The target was a methyltransferase from Bacillota, or possibly one domain of it. Its binding site spanned several strands and their neighboring loops, and the binder was a nanobody (VHH).

Target sequence: MDKVLVEVYIPASEKSYDVFLPLESKLYEVLYLLMGTMAELTQGEFSATPDTILCDRITGKILNINLTVAENGVINGTKLMLV

Starting nanobody: QVQLVESGGGLVQPGGSLRLSCAASGFSLSSSRVRQLGWFRQAPGQGLEAVAAIFLSIGEIYYADSVKGRFTISRDNSKNTLYLQMNSLRAEDTAVYYCAAKVRKSYGSSLSFLYWGQGTLVTVSS

All structures and binding outcomes described here were computed, and none was measured experimentally. Residues are numbered sequentially along each chain, not by an antibody scheme.

In the starting model, nanobody framework residues L48, A50 and D65 formed backbone-to-backbone hydrogen bonds with target loop residues I62, G60 and I58, respectively, while framework F40 rested against target I53 and I62. CDR2 met target Y9, P11, E14, R57, G60 and M81, and CDR3 reached target S47 and D51. Each trial made one swap in the parent, the best design up to that point, and was judged against it.

## Trial 1: Y62G

Y62G removed a CDR2 tyrosine that hydrogen-bonded to the backbone of target R57 and G60 and lay against R57 and M81. The swap was computed to be unfavorable and was discarded. The variant could not be placed reliably on the target, probably because glycine supplied neither the ring for packing nor the hydroxyl for bonding to the loop.

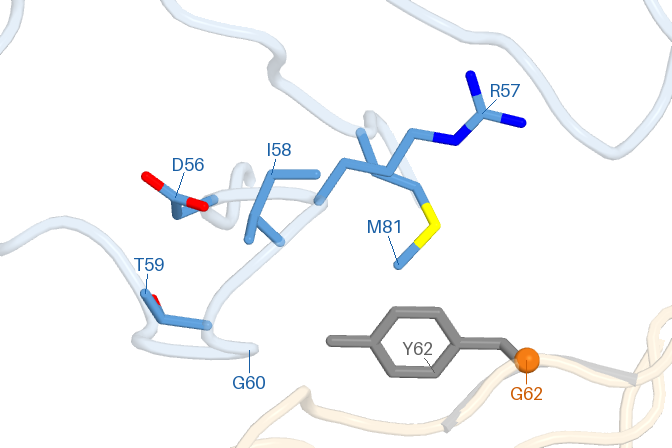
Y62G laid onto the parent's pose near target R57, G60 and M81, with the old side chain in gray, the new residue in orange and target residues in blue. In every panel, a dashed line is a polar contact in that particular model; only those that persist from model to model count as bonds in the text.

## Trial 2: L29I

L29I altered a CDR1 leucine that had no consistent contact with the target. The computed effect was neutral, and the parent was kept. Isoleucine made no lasting contact either, so this exchange of similar side chains likely had little bearing on the interface.

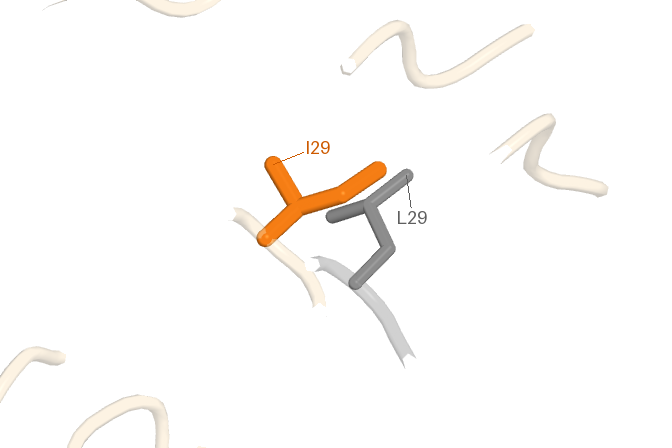
L29I, with no target residue near enough to be drawn.

## Trial 3: I58S

In CDR2, I58S replaced an isoleucine that sat against target E14. This swap was computed to be strongly favorable, and the variant became the parent. Serine stayed in contact with E14 and added a hydrogen bond to it. A polar residue probably suited the charged carboxylate better than a hydrophobic one, and relief of that mismatch may have mattered more than the particular bond.

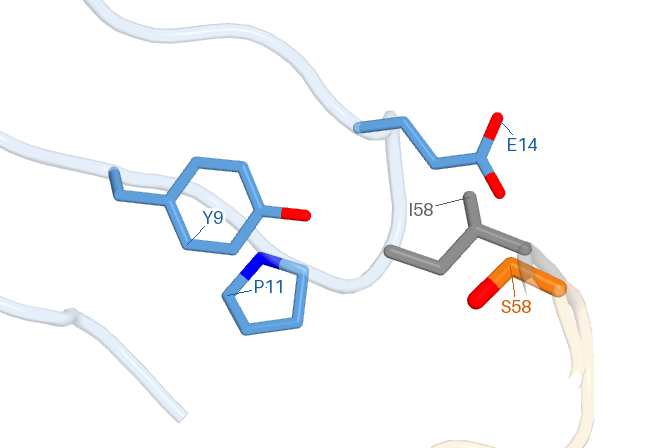
I58S beside target Y9, P11 and E14.

## Trial 4: F55L

The CDR2 phenylalanine changed by F55L contacted a hydrophobic patch formed by target P11, M81 and V83. Leucine was computed to be strongly unfavorable and was not kept. No dependable binding pose emerged. Although also hydrophobic, leucine probably lacked the reach and flat face with which the ring covered this patch.

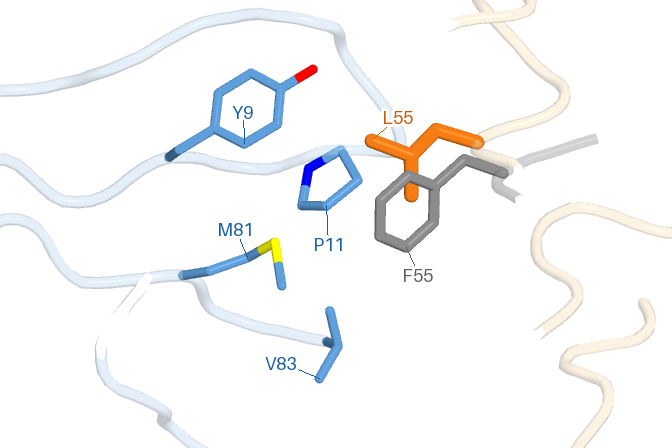
F55L with target Y9, P11, M81 and V83.

## Trial 5: E60W

E60W put tryptophan in place of a CDR2 glutamate that touched target Y9 and hydrogen-bonded to it. The change was computed to be strongly unfavorable, so the parent stood. The variant's position on the target was uncertain. Tryptophan removed the carboxylate that had partnered Y9, and its bulk may also have been hard to accommodate.

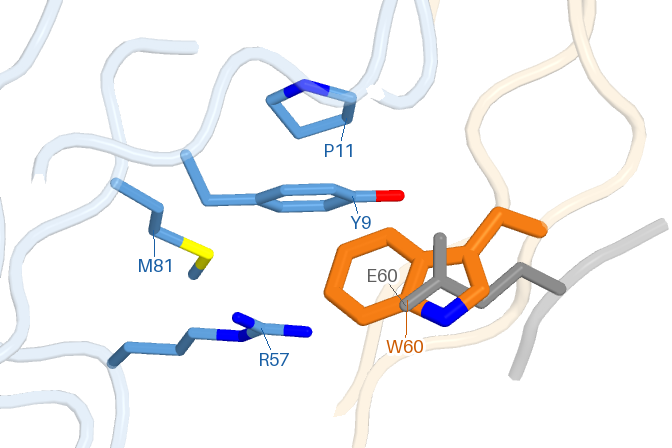
E60W among target Y9, P11, R57 and M81.

## Trial 6: S110D

S110D introduced a negative charge at a CDR3 serine whose backbone hydrogen-bonded to target S47. It was computed to be unfavorable and was dropped. Aspartate lost that bond and only grazed target T49, and the hydrogen bond from binder S58 to target E14 also disappeared. The swap may have shifted CDR3 enough to disturb the fit elsewhere.

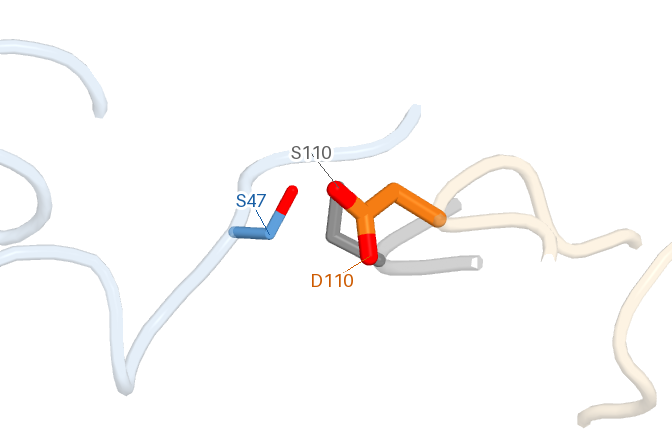
S110D shown with target S47.

## Trial 7: S57M

S57M lengthened a CDR2 residue that had only marginal contact with target P11 and A12. The swap was computed to be neutral, and serine was retained. Methionine settled against A12, but this added contact, apparently at the edge of the interface, seemed to contribute little.

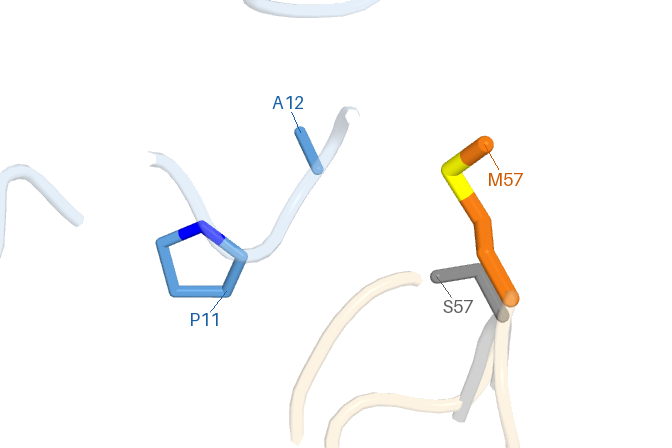
S57M next to target P11 and A12.

## Trial 8: S58K

With S58K, lysine replaced the CDR2 serine that contacted and hydrogen-bonded to target E14. The computed result was essentially unchanged, leaving the parent in place. Lysine lay against E14 without forming a hydrogen bond or salt bridge. This suggested that another polar residue could serve here, and that an opposite charge nearby did not guarantee a gain.

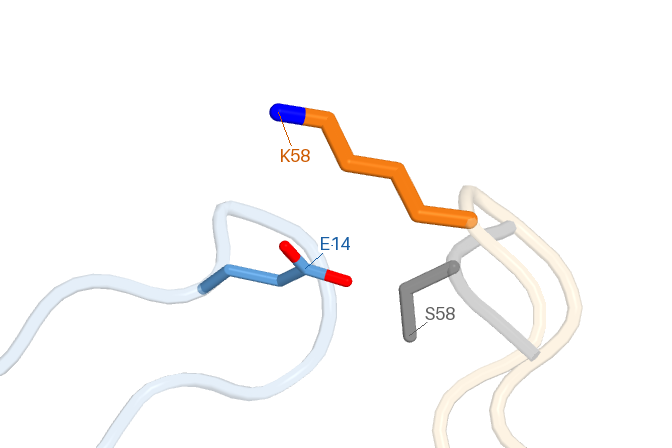
S58K alongside target E14.

## Trial 9: F55R

F55R placed a charged side chain where the CDR2 phenylalanine covered target P11, M81 and V83. It was computed to be neutral and was not adopted. The nanobody took a different pose, however, in which arginine merely brushed target T49. The outcome therefore probably reflected another way of docking and gave no evidence that the hydrophobic patch accepted arginine.

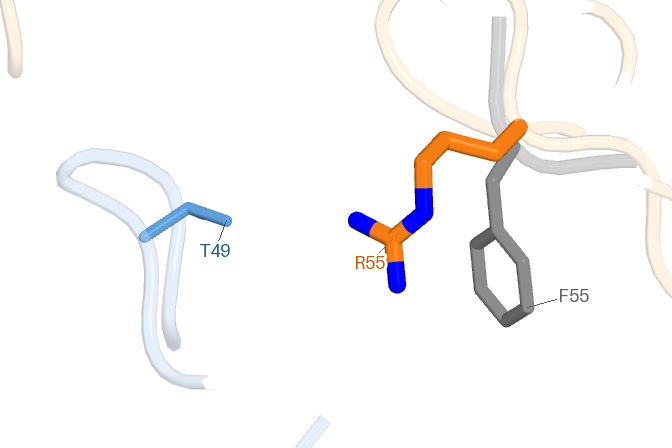
F55R near target T49, with the parent laid onto the new pose.

## Trial 10: Q36F

Q36F exchanged a CDR1 glutamine, in faint contact with target V83, for phenylalanine. The swap was computed to be favorable and was carried forward with I58S in the new parent. The ring packed against V83, and framework E49 gained a contact with target K61. A larger nonpolar surface probably matched the valine better than the polar amide had, extending coverage of the patch already engaged by binder F55.

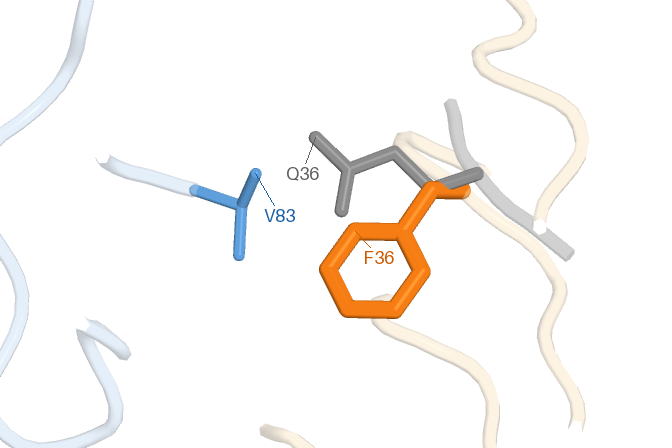
Q36F beside target V83.

## Trial 11: S58H

S58H changed the CDR2 serine that, in this parent, touched target E14 without a hydrogen bond. Histidine was computed to be neutral, and serine stayed. The new side chain kept the E14 contact and hydrogen-bonded to the backbone of target A12, while binder E60 came close to the like-charged E14. Repulsion between the two glutamates may have offset any benefit from the added bond.

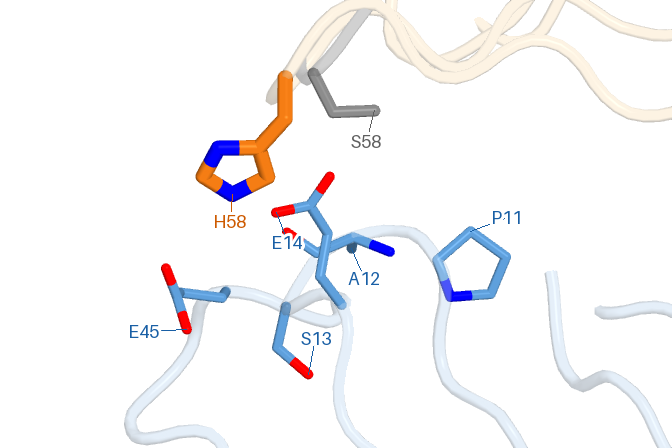
S58H with target P11, A12, S13, E14 and E45.

## Trial 12: F55Y

F55Y added a hydroxyl to the CDR2 ring that rested on target P11, M81 and V83. This small addition was computed to be strongly unfavorable and was rejected. The variant had no reliable pose, so its contacts could not be assessed. The hydroxyl may have crowded the patch or become buried without a hydrogen-bonding partner.

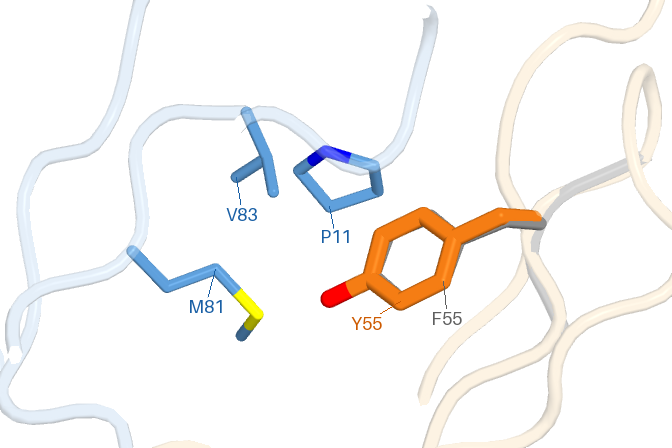
F55Y laid onto the parent's pose, with target P11, M81 and V83.

## Trial 13: E60D

E60D shortened the acidic CDR2 side chain that lay against target Y9 and hydrogen-bonded to it. The swap was computed to be unfavorable, and glutamate was retained. Aspartate preserved the bond but now pressed against target E14 instead of Y9, bringing two negative charges together. Elsewhere, binder E49 met target G60, and binder S58 bonded to the backbone of target P11. Repulsion and the lost packing on Y9 likely outweighed these additions.

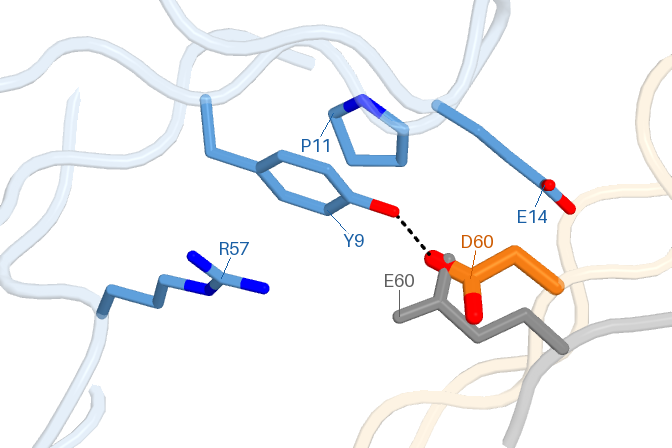
E60D among target Y9, P11, E14 and R57.

## Trial 14: F55I

F55I substituted a branched aliphatic side chain for the CDR2 ring spanning target P11, M81 and V83. Isoleucine was computed to be unfavorable and was set aside. It contacted target P11 and E14 but no longer reached M81 or V83. Binder R35 gained a hydrogen bond to the backbone of target A12, and binder S57 and the backbone of S58 bonded to target E14. Meanwhile, binder E49, S58 and E60 lost their packing against target K61, E14 and Y9, respectively. The new polar contacts apparently could not make up for the lost packing.

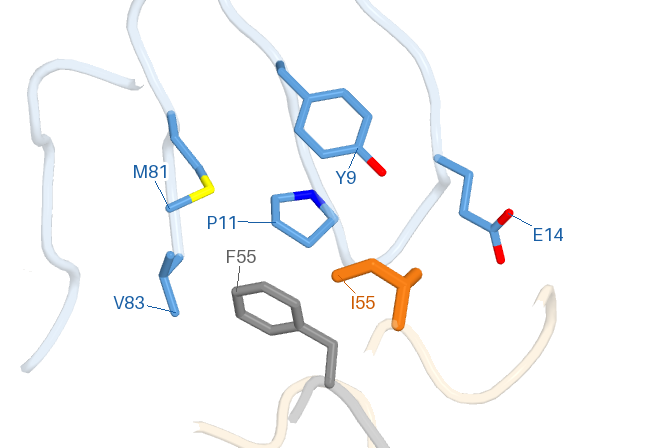
F55I with target Y9, P11, E14, M81 and V83.

## Trial 15: S57D

S57D put an acid at the CDR2 serine that skimmed target P11 and A12. Its computed effect was neutral, and the parent was unchanged. Aspartate touched A12 only lightly, and binder R35 gained a hydrogen bond to the backbone of target E45. As with methionine, the position seemed too peripheral for its side chain to matter much.

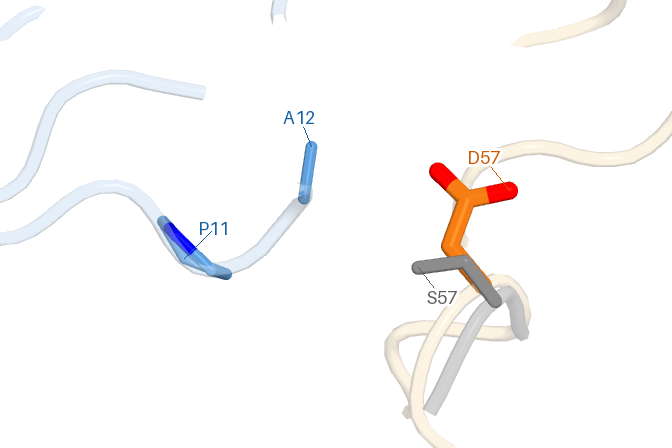
S57D near target P11 and A12.

## Trial 16: Y62R

Y62R replaced the CDR2 tyrosine that contacted target R57 and M81 and bonded to the backbone of R57 and G60. The change was computed to be unfavorable and was not carried forward. The nanobody docked differently, with arginine lying against target A12 and hydrogen-bonding to the backbone of A12 and E45. Like glycine, arginine probably could not reproduce the combined fit of ring and hydroxyl, and its charge may have been poorly suited to a place beside target R57.

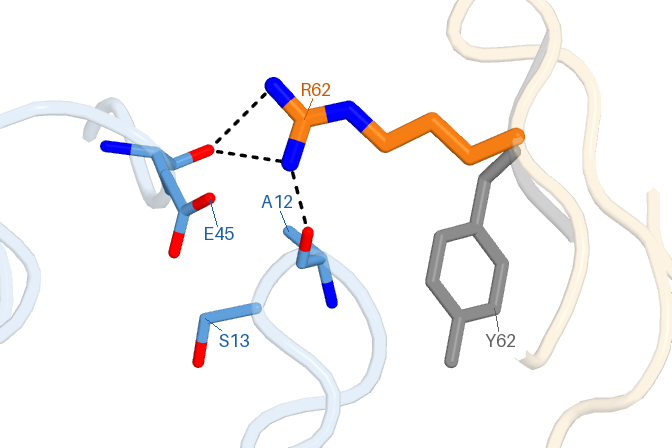
Y62R with target A12, S13 and E45, the parent being laid onto the new pose.

## Trial 17: S112I

In CDR3, S112I enlarged a serine that made glancing contact with target T49 and D51. The swap was computed to be neutral, so serine remained. Isoleucine only brushed target S47, T49 and D51, and this polar loop likely offered little for a hydrophobic side chain to pack into.

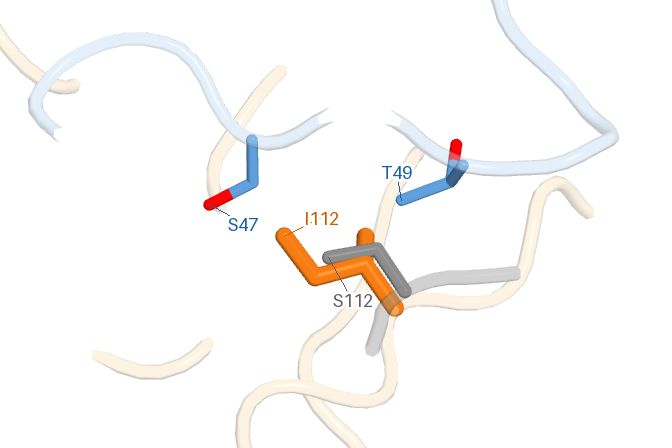
S112I beside target S47 and T49.

## Trial 18: L114V

L114V shortened a CDR3 leucine that contacted target D51 and I53 and hydrogen-bonded through its backbone to D51. Valine was computed to be neutral, and the parent was kept. It lost the I53 contact but preserved both interactions with D51, suggesting that reaching I53 from this position added little.

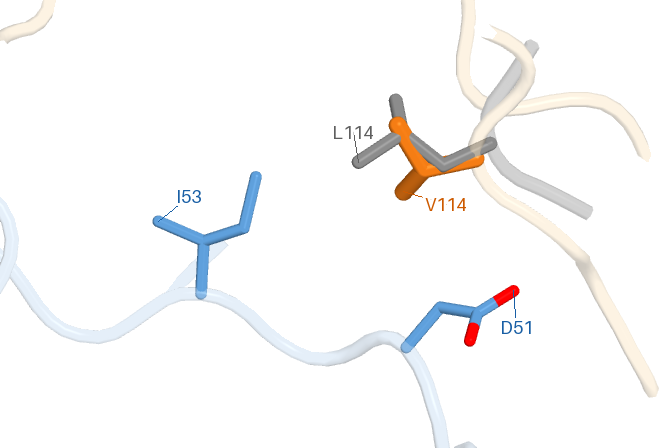
L114V with target D51 and I53.

## The best design

The best design carried I58S and Q36F. It was computed to be far more favorable than the starting nanobody, and its interface was predicted with confidence.

Final sequence: QVQLVESGGGLVQPGGSLRLSCAASGFSLSSSRVRFLGWFRQAPGQGLEAVAAIFLSSGEIYYADSVKGRFTISRDNSKNTLYLQMNSLRAEDTAVYYCAAKVRKSYGSSLSFLYWGQGTLVTVSS

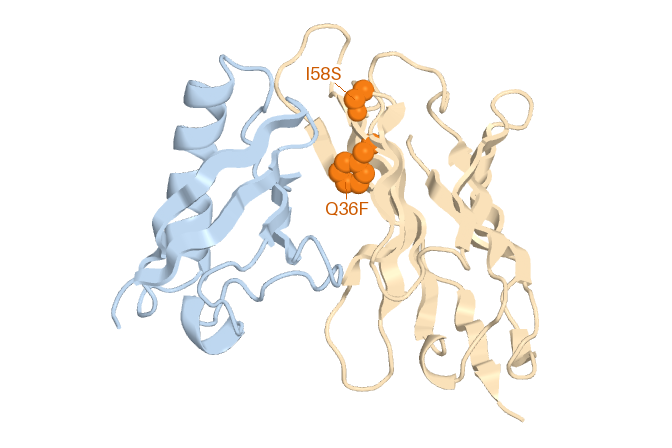
The whole final complex, with the target in pale blue, the nanobody in pale orange and the side chains from Q36F and I58S as orange spheres.

## What the target wanted from a binder

The predictions favored phenylalanines over the target's hydrophobic patch, with binder F55 covering P11, M81 and V83 and binder F36 adding contact at V83. They also favored tyrosine at binder position 62, which joined packing on target R57 and M81 to hydrogen bonds with the loop backbone, and glutamate at position 60 as the partner of target Y9. Beside target E14, binder position 58 did best with a polar residue, and serine, lysine and histidine performed comparably.

Framework residues F40, L48, E49, A50 and D65 engaged target I53 and the loop from I58 to I62, and K102 in CDR3 hydrogen-bonded to target T49 and the backbone of V83. None of these binder residues was swapped, so their side-chain preferences remained untested. Binder positions 29, 57, 112 and 114 tolerated the swaps tried, without benefit.

The predictions argued against leucine, isoleucine or tyrosine at binder position 55, where arginine broke even only in a different pose. They also disfavored glycine or arginine at 62, tryptophan or aspartate at 60, aspartate at 110, and a hydrophobic isoleucine at 58 against the charge of target E14.